The target is a ferritin family protein from Sarcina.

Target sequence: MKQEVKELLVQYQQGELDGVLVYQALAKLSLDESMKKALLELAADEGRHAGILKKYTNKILTPNDESAKMMEEMYKQYGNKIFERIAEAEEKGEKMYAPFINDIPEAKSMIEDELKHAKIARSFLD

Starting minibinder: MEEEEFKKNKKEFAKIIKDSSGIVIEVDEEVEDPDELLSLAFRLLMKGGKNKEALYELINEIMSQ

Predicted starting complex, target first:
């Protein structure tokens, strides 16, 4: 694996770990039990994606809560409207992972998961 | 953000996104849609982008309009 590709995958692995904390923090702030459960399932999926990427990076990383803190503030400021933006961010997973489809067999399923997460996030806007 | 204000600042916003990725995420300087920059900024903020404070400020500037 080229060093540049490994460095990119390490950044993505860190991102999936930070994403666990983002969705856990949003779930904690949610007063709707169905929404809270869905957000915790999104957090679990982020953790599973981090585990997939770890197989290729062979790196142990520590989740960083900076993203979670900033997303908490945005949720307090904008309410459920932030989930449209989160859905759009999840949809960028296709752009980010598509170059690795031939190098990482799981990349296609990870992209499908992120598109599913975008649909779930949009369901909170109803 | 108003269209004229966005056009004035879009090169700076694109630079923040490119620098945050630490990787080759190309942002077209002819981007006319703030939502495209916003979606990239949110992705990087949530998913391990560098210099998250600059991303946070960019997002708030775009969303404040």
């Amino acid at each position: 694996m080229k060093q540049e590709v490994k460095e990119l995958l390490v950044q993505y692995q860190q991102g999936e770990l930070d994403g666990v904390l983002v969705y856990q923090a949003l779930a904690k702030l949610s007063l709707d039990e169905s929404m809270k459960k869905a957000l915790l399932e999104l957090a679990a999926d982020e953790g599973r994606h981090a585990g997939i990427l770890k197989k290729y990076t062979n790196k142990i990383l520590t989740p960083n809560d900076e993203s979670a803190k900033m997303m908490e503030e945005m949720y307090k400021q904008y309410g459920n409207k932030i989930f449209e933006r989160i859905a759009e961010a999840e949809e960028k997973g296709e752009k980010m992972y598509a170059p690795f489809i031939n190098d990482i067999p799981e990349a296609k399923s990870m992209i499908e998961d992120e598109l599913k997460h975008a649909k779930i996030a949009r369901s909170f806007l109803d | 953000m108003e269209e004229e204000e966005f056009k004035k600042n879009k090169k700076e916003f694109a630079k923040i996104i490119k620098d945050s990725s630490g990787i080759v995420i190309e942002v077209d300087e002819e981007v006319e849609d703030p939502d495209e920059l916003l979606s990239l900024a949110f992705r990087l903020l949530m998913k391990g982008g560098k210099n998250k404070e600059a991303l946070y400020e960019l997002i708030n500037e775009i969303m404040s309009q």

All structures here come from a model, and the effects on binding are predicted from them, not measured.

## Design 1

In the binder's second helix, Asp35 forms a salt bridge with target Arg85, while Leu45 rests against target Met70 and Met74. What does Asp35→Tyr + Leu45→Val do?

Predicted affinity is far lower than for the starting design. Tyr35 only grazes Arg85, and Val45 keeps Met70 and a backbone hydrogen bond to target Ser67 but loses Met74. Giving up either the charge pair or the nonpolar contact could be responsible.

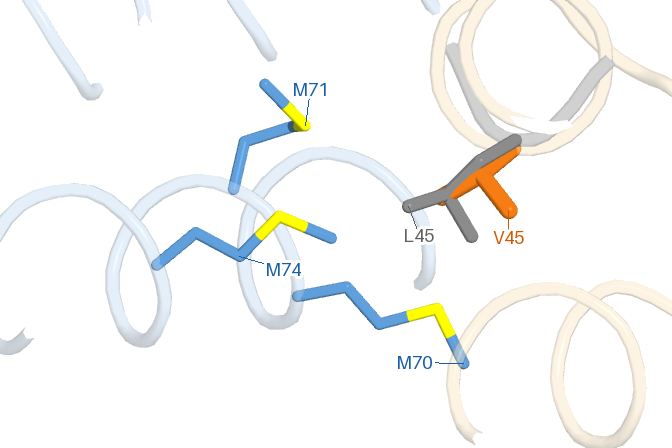
Leu45→Val, with the old side chain in gray, the new one in orange, and target Met70, Met71 and Met74 in blue. These views use one predicted model apiece and draw its polar contacts as dashes; a bond that most other predictions lack is treated as absent in the text.

## Design 2

Binder Ser21 brushes target Gln11, and binder Ile59 lies against target Met74. How does Ser21→Thr + Ile59→Tyr compare with the start?

It underperforms in silico. Thr21 reaches target Met96 and Tyr59 stays on Met74, but binder Ile25, Asp35 and Leu45 lose their respective contacts with target Met96, Arg85 and Met70. These indirect losses may outweigh the gains.

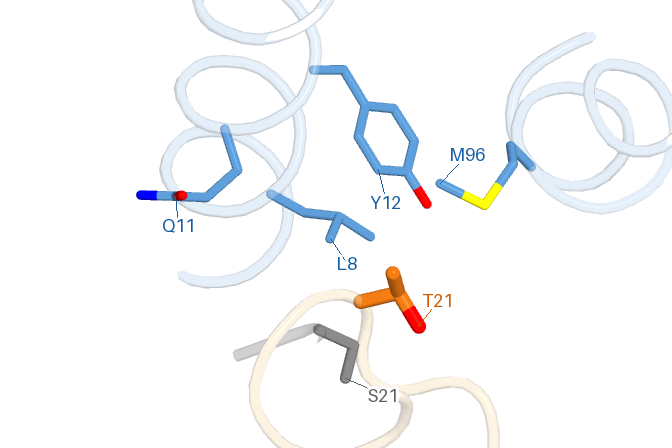
Ser21→Thr beside target Leu8, Gln11, Tyr12 and Met96.

## Design 3

Binder Leu38 hardly reaches target Arg85, whereas Lys47, in a binder loop, forms salt bridges with target Glu46, Glu90 and Glu114. What follows from Leu38→Trp + Lys47→Asn?

The predicted effect is negative. Trp38 leans on Arg85, which loses its bridge to binder Asp35, and Asn47 hydrogen-bonds to the backbone of target Gly15. A neutral amide is probably a poor substitute for a positive charge among clustered carboxylates.

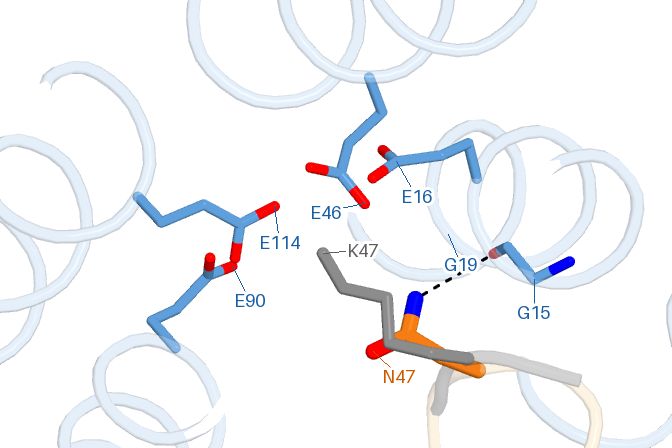
Lys47→Asn among target Gly15, Glu46, Glu90 and Glu114.

## Design 4

Binder Ile23 has no lasting contact with the target, and Asn60, in the binder's third helix, hydrogen-bonds to target Tyr78. Does Ile23→Gln + Asn60→Gln change anything?

This design outperforms the start in silico and becomes the current lead. Gln60 bonds to both Gln77 and Tyr78 of the target, while Gln23 finds no stable partner. Glutamine's extra reach may help, despite looser packing around target Met74, but neither replacement is tested alone.

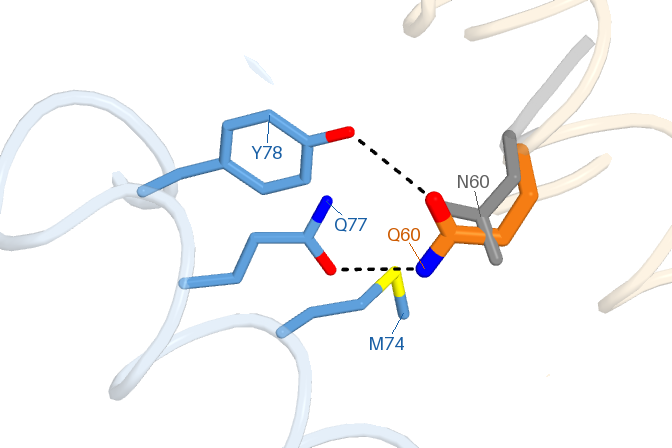
Asn60→Gln near target Met74, Gln77 and Tyr78.

## Design 5

Binder Asp35 still pairs with target Arg85, and binder Ser64 skims target Tyr78. Where does Asp35→Glu + Ser64→Glu leave the design?

Predicted affinity is about the same, so the current lead stays. Glu35 keeps the bridge but sits near the like charge of target Glu88, and Glu64 engages nothing consistently. Either acid seems adequate at position 35.

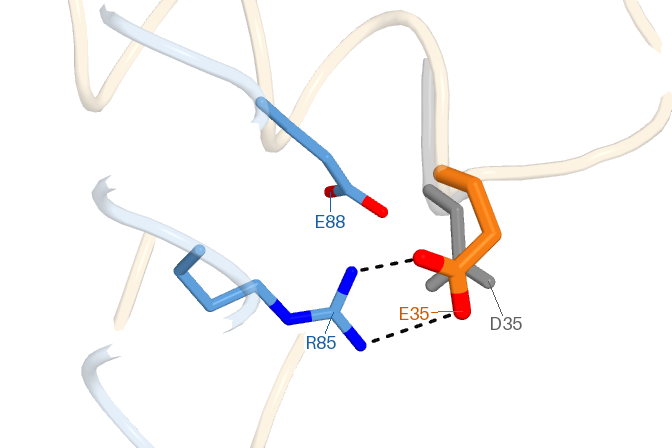
Asp35→Glu with target Arg85 and Glu88.

## Design 6

Binder Val27 lies in a loop without a regular target partner, and binder Leu40 presses against target Lys92. What happens with Val27→Ile + Leu40→Tyr?

The pair is predicted to be helpful, and both replacements are carried forward. Tyr40 spans target Lys92 and Lys95, and binder Ser39 gains packing and a hydrogen bond with Lys92. A broad ring plausibly suits the lysines' hydrocarbon stems, though Ile27, still without a partner, could contribute through the fold.

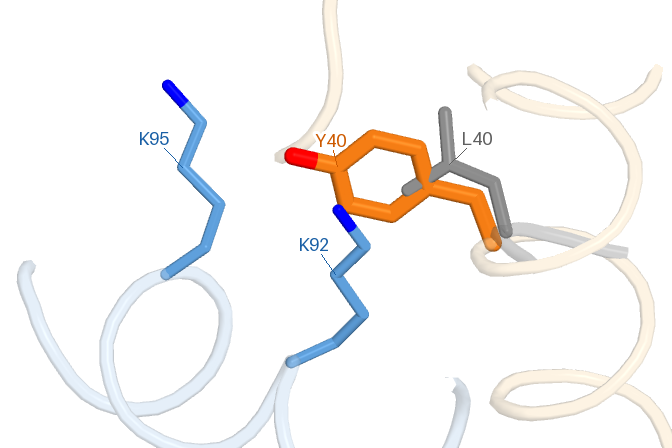
Leu40→Tyr beside target Lys92 and Lys95.

## Design 7

Binder Phe42 sits among target Met71, Met74, Ile82 and Arg85, while binder Gln60 bonds to target Gln77 and Tyr78. How does Phe42→Met + Gln60→Asn fare?

It is predicted to be harmless, with no gain, and is not kept. Met42 trades Ile82 for target Ala89, and Asn60 holds only Tyr78. Unless the effects cancel, neither the ring nor the Gln77 bond appears essential.

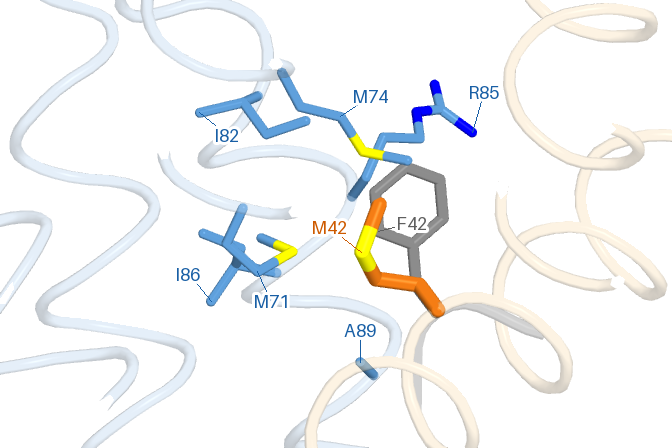
Phe42→Met among target Met71, Met74, Ile82, Arg85 and Ala89.

## Design 8

Binder Ser21 lightly touches target Leu8, Gln11 and Met96, and binder Met63 lies on target Tyr78. What comes of Ser21→Trp + Met63→Trp?

Predicted affinity is lower than the current lead's. Trp21 meets target Gln11, Tyr12 and Met96, hydrogen-bonding to Tyr12, and Trp63 covers target Tyr78, Lys81 and Arg85. These broader contacts do not explain the decline.

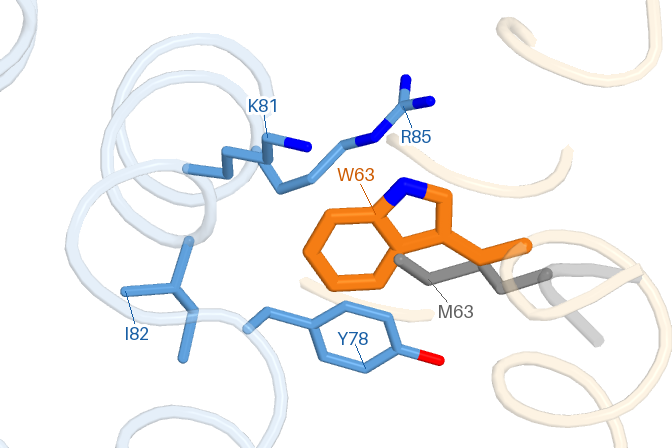
Met63→Trp near target Tyr78, Lys81, Ile82 and Arg85.

## Design 9

Binder Val24 contacts target Leu8, and binder Phe42 contacts target Met71, Met74, Ile82 and Arg85. What is the effect of Val24→Asp + Phe42→Val?

The design roughly matches the current lead in silico and is set aside. Asp24 leaves Leu8, and Val42 touches only target Arg85 and Ala89. Binder Gln23 takes up Leu8 and hydrogen-bonds to target Tyr12, which may compensate.

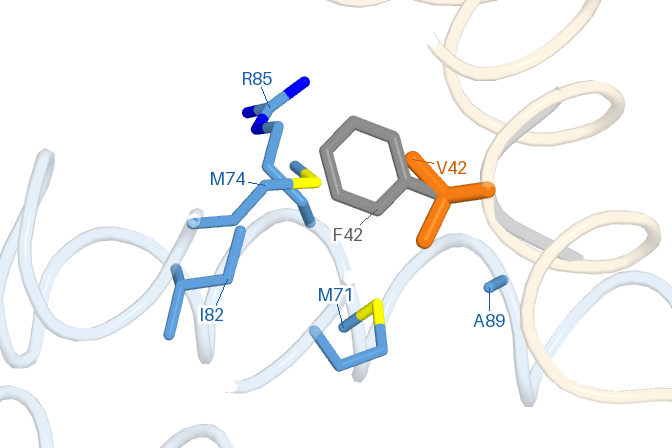
Phe42→Val with target Met71, Met74, Ile82, Arg85 and Ala89.

## Design 10

Binder Glu36 pairs with target Lys92. Binder Arg43 bridges to target Glu114, lies along target Ala89, Lys92 and Met96, and hydrogen-bonds to the Ala89 backbone. How does the interface respond to Glu36→Lys + Arg43→His?

The predicted effect is strongly negative. His43 preserves the packing and backbone bond, but both salt bridges vanish and Lys36 has no steady partner. Charge matching is the likely issue: position 36 turns positive near a lysine, and histidine is short and mostly neutral.

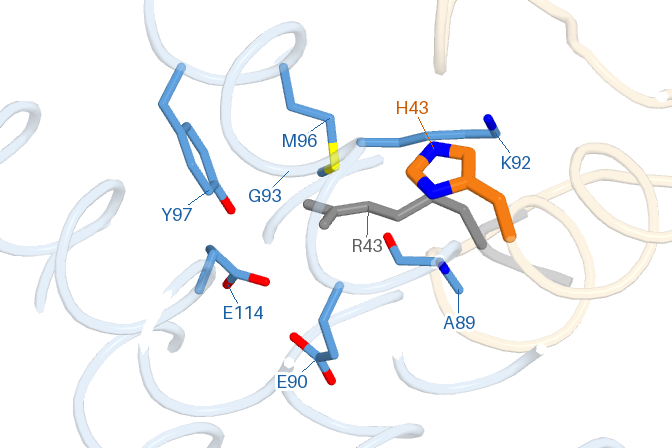
Arg43→His among target Ala89, Lys92, Met96 and Glu114.

## Design 11

Binder Ser39 fits against target Glu88 and Lys92, hydrogen-bonding to the latter, and binder Gln60 bonds to target Gln77 and Tyr78. Does Ser39→Ala + Gln60→Asn matter?

Predicted affinity hardly moves, and the current lead stands. Ala39 keeps both packing partners, while Asn60 bonds only to Tyr78. The serine hydroxyl looks dispensable.

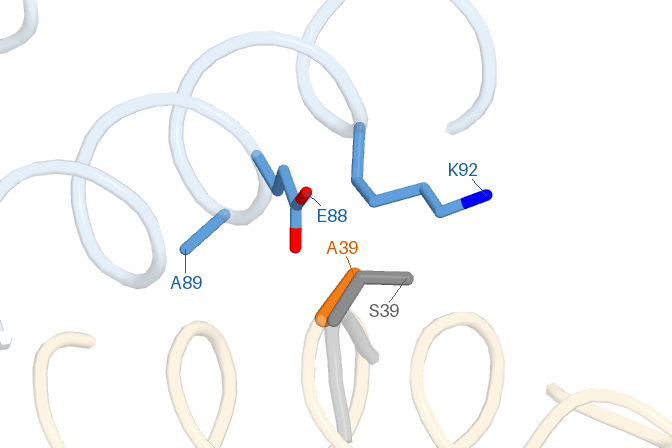
Ser39→Ala beside target Glu88, Ala89 and Lys92.

## Design 12

Binder Ile59 now just grazes target Met74, and binder Met63 rests on target Tyr78. What does Ile59→Met + Met63→Trp bring?

It is expected to hurt. Met59 remains marginal, while Trp63 spreads over target Met74, Tyr78, Lys81, Ile82 and Arg85. Binder Ser39 and Tyr40 lose packing with target Lys92 and Lys95, respectively. Both designs containing Trp63 underperform, suggesting that its bulk is unwelcome, though each has another replacement.

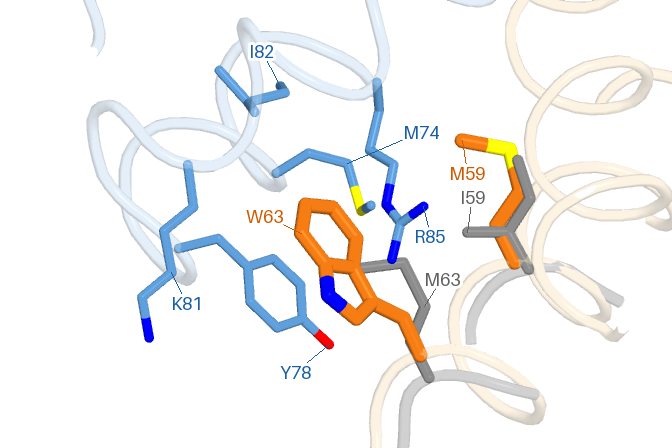
Ile59→Met + Met63→Trp near target Met74, Tyr78, Lys81, Ile82 and Arg85.

## Design 13

Binder Ser39 touches target Glu88 and Lys92; a helical turn away, Phe42 touches target Met71, Met74, Ile82 and Arg85. What should we expect of Ser39→Ala + Phe42→Val?

Predicted affinity is higher, making this the current lead. Ala39 retains serine's packing and Val42 settles on target Arg85 and Ala89. Binder Leu38 and Met63 also gain Arg85, and binder Lys47 gains target Gly15. Smaller side chains may let the helix seat better. Each replacement appeared earlier in a neutral pair, so the benefit may require both.

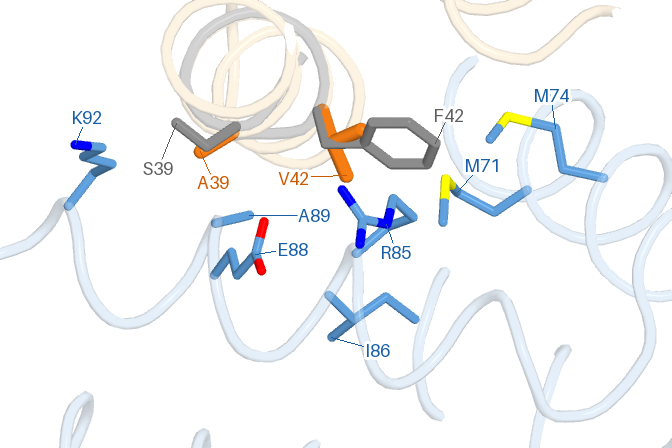
Ser39→Ala + Phe42→Val with target Met71, Met74, Arg85, Glu88, Ala89 and Lys92.

## Design 14

Neither Asp28, in a binder loop, nor Leu55, in its third helix, touches the target consistently. Does Asp28→Phe + Leu55→Ala make a difference?

The design underperforms by a wide margin in silico. Neither new residue engages the target, yet binder Val24, Ile25 and Asp35 lose their contacts with target Leu8, Met96 and Arg85, respectively. One or both original residues may support the fold that positions these side chains.

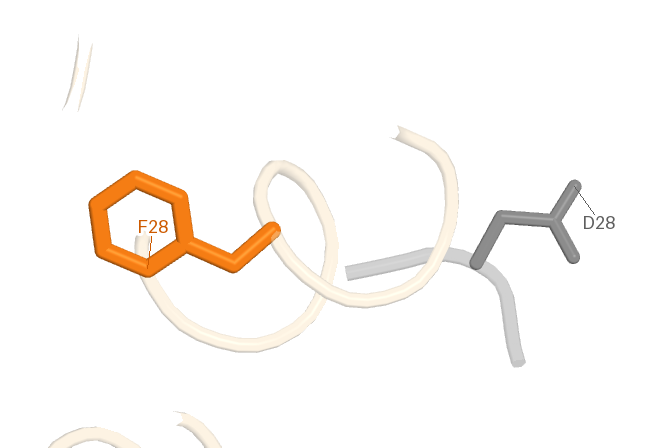
Asp28→Phe, with the old binder laid onto the new pose and no target residue near enough to draw.

## Design 15

Binder Glu36 bridges to target Lys92, and binder Gly49, in a loop, brushes target Gln11. How does Glu36→Asp + Gly49→Ala turn out?

It is predicted to be very harmful. Asp36 keeps the bridge and Ala49 has no stable contact, while binder Val24 and Ile25 slip off target Leu8 and Met96. Glycine permits backbone shapes that alanine disfavors, so loop strain is one possibility.

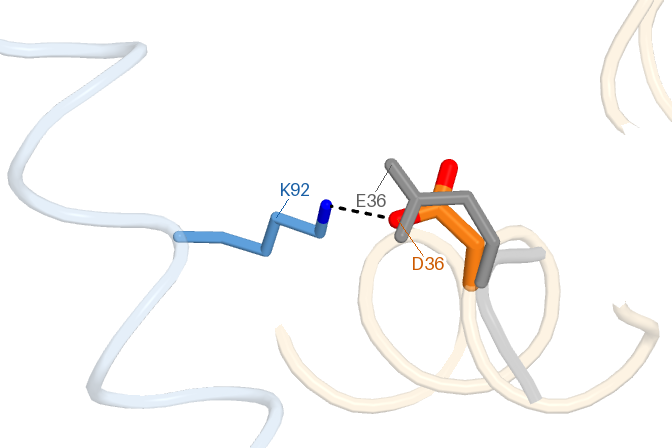
Glu36→Asp beside target Lys92.

## Design 16

Binder Ala14, in the first helix, has no regular target contact, while binder Glu36 pairs with target Lys92. What about Ala14→Ile + Glu36→Asp?

The predicted effect is roughly neutral, and neither replacement is adopted. Ile14 and Asp36 both lack steady partners. This salt bridge therefore seems expendable, which shifts suspicion toward Ala49 in design 15.

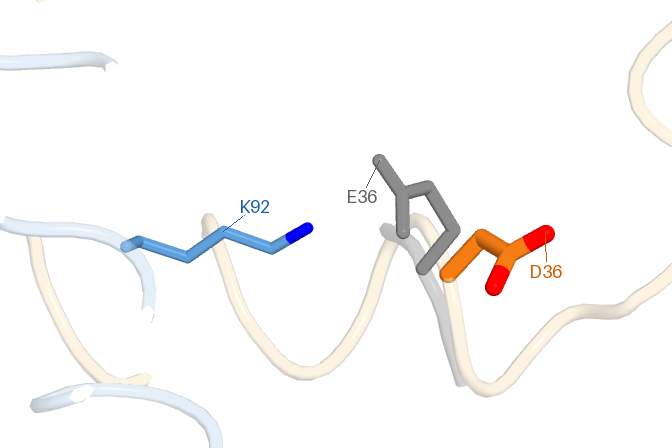
Glu36→Asp shown with target Lys92.

## Design 17

Binder Gly49 skims target Gln11, and the binder's terminal Gln65 has no lasting partner. What results from Gly49→Ala + Gln65→Arg?

Predicted affinity is lower. Neither new side chain holds the target, and binder Gly48 loses its backbone hydrogen bond to Gln11. A second decline with Ala49 supports the inference that this loop prefers glycine.

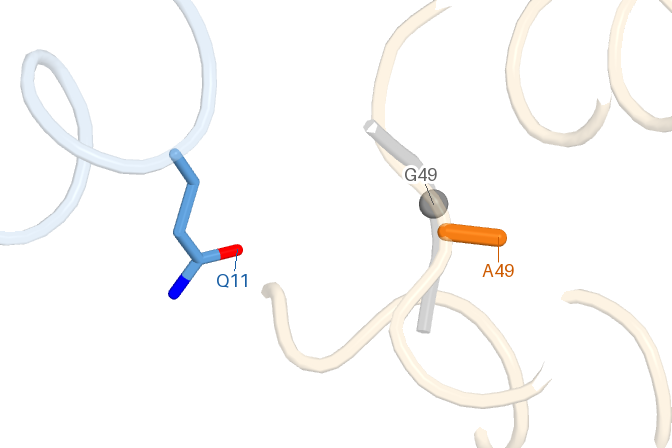
Gly49→Ala near target Gln11.

## Design 18

Binder Leu38 and Val42 both lean on target Arg85, with Val42 also meeting target Ala89. How does Leu38→Arg + Val42→Lys compare?

It underperforms severely in silico. The model finds no reliable arrangement of the complex, so new contacts cannot be read. Placing positive charges beside Arg85 probably brings repulsion where there was nonpolar packing.

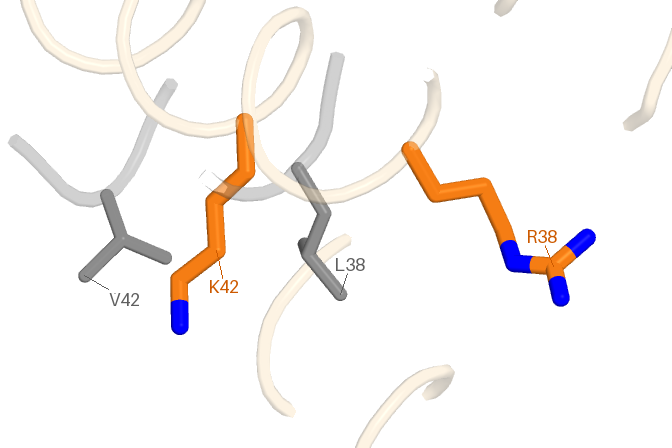
Leu38→Arg + Val42→Lys, with the old binder overlaid on the new pose and no target residue close enough to show.

## Design 19

Binder Leu38 contacts target Arg85. Binder Lys52 bridges to target Asp18, hydrogen-bonds to target Ser67 and lies against target Glu66 and Met70. What does Leu38→Phe + Lys52→Arg do?

The pair is expected to hurt considerably. Phe38 stays on Arg85, and Arg52 keeps lysine's contacts while adding a bridge to Glu66. Binder Gly48 loses its bond to target Gln11, but the contacts do not readily explain so large a drop.

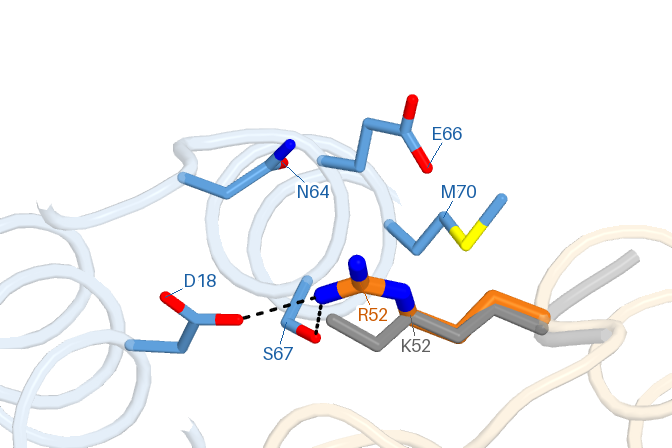
Lys52→Arg among target Asp18, Glu66, Ser67 and Met70.

## What the predictions favor

Design 13 is the best overall, with far higher predicted affinity than the start and a confidently modelled interface. It carries Ile23→Gln + Val27→Ile + Ser39→Ala + Leu40→Tyr + Phe42→Val + Asn60→Gln.

Final sequence: MEEEEFKKNKKEFAKIIKDSSGQVIEIDEEVEDPDELLAYAVRLLMKGGKNKEALYELIQEIMSQ

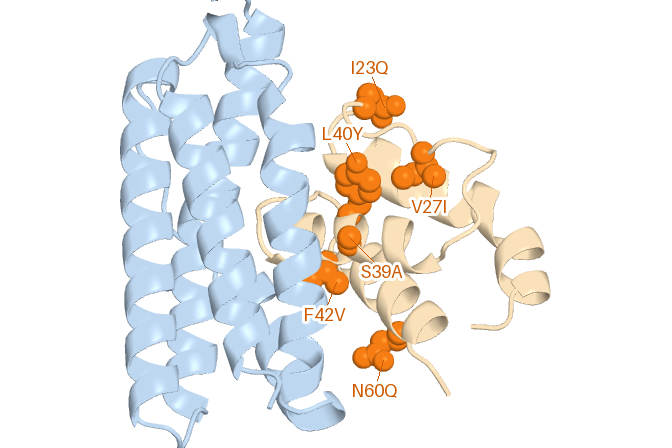
The final complex, with the target pale blue, the binder pale orange and side chains that differ from the start as orange spheres.

The predictions favor long, positive side chains at binder positions 43 and 47, facing the target's acidic cluster of Glu46, Glu90 and Glu114. Along the binder's second helix, they favor an acid at 35 and leucine at 38 for target Arg85, small residues at 39 and 42 together, and tyrosine at 40 across target Lys92 and Lys95.

Binder Leu45, Tyr56 and Ile59 cover the nonpolar patch around target Met70 and Met74, while binder Met46, never varied, meets target Tyr23, Met71 and Ile86. At the edges, the favored binder keeps Lys52 for target Asp18, and an amide at 60 and methionine at 63 for target Tyr78.

Because replacements come in pairs, the warnings are inferences. The predictions argue against positive charges near target Arg85, aromatic bulk at binder positions 38 and 63, removing the charge at 43 or 47, and disturbing binder Gly49 or the Asp28 and Leu55 pair. Added contacts alone do not ensure higher predicted affinity, and residues that scarcely meet the target may still hold the interface in shape.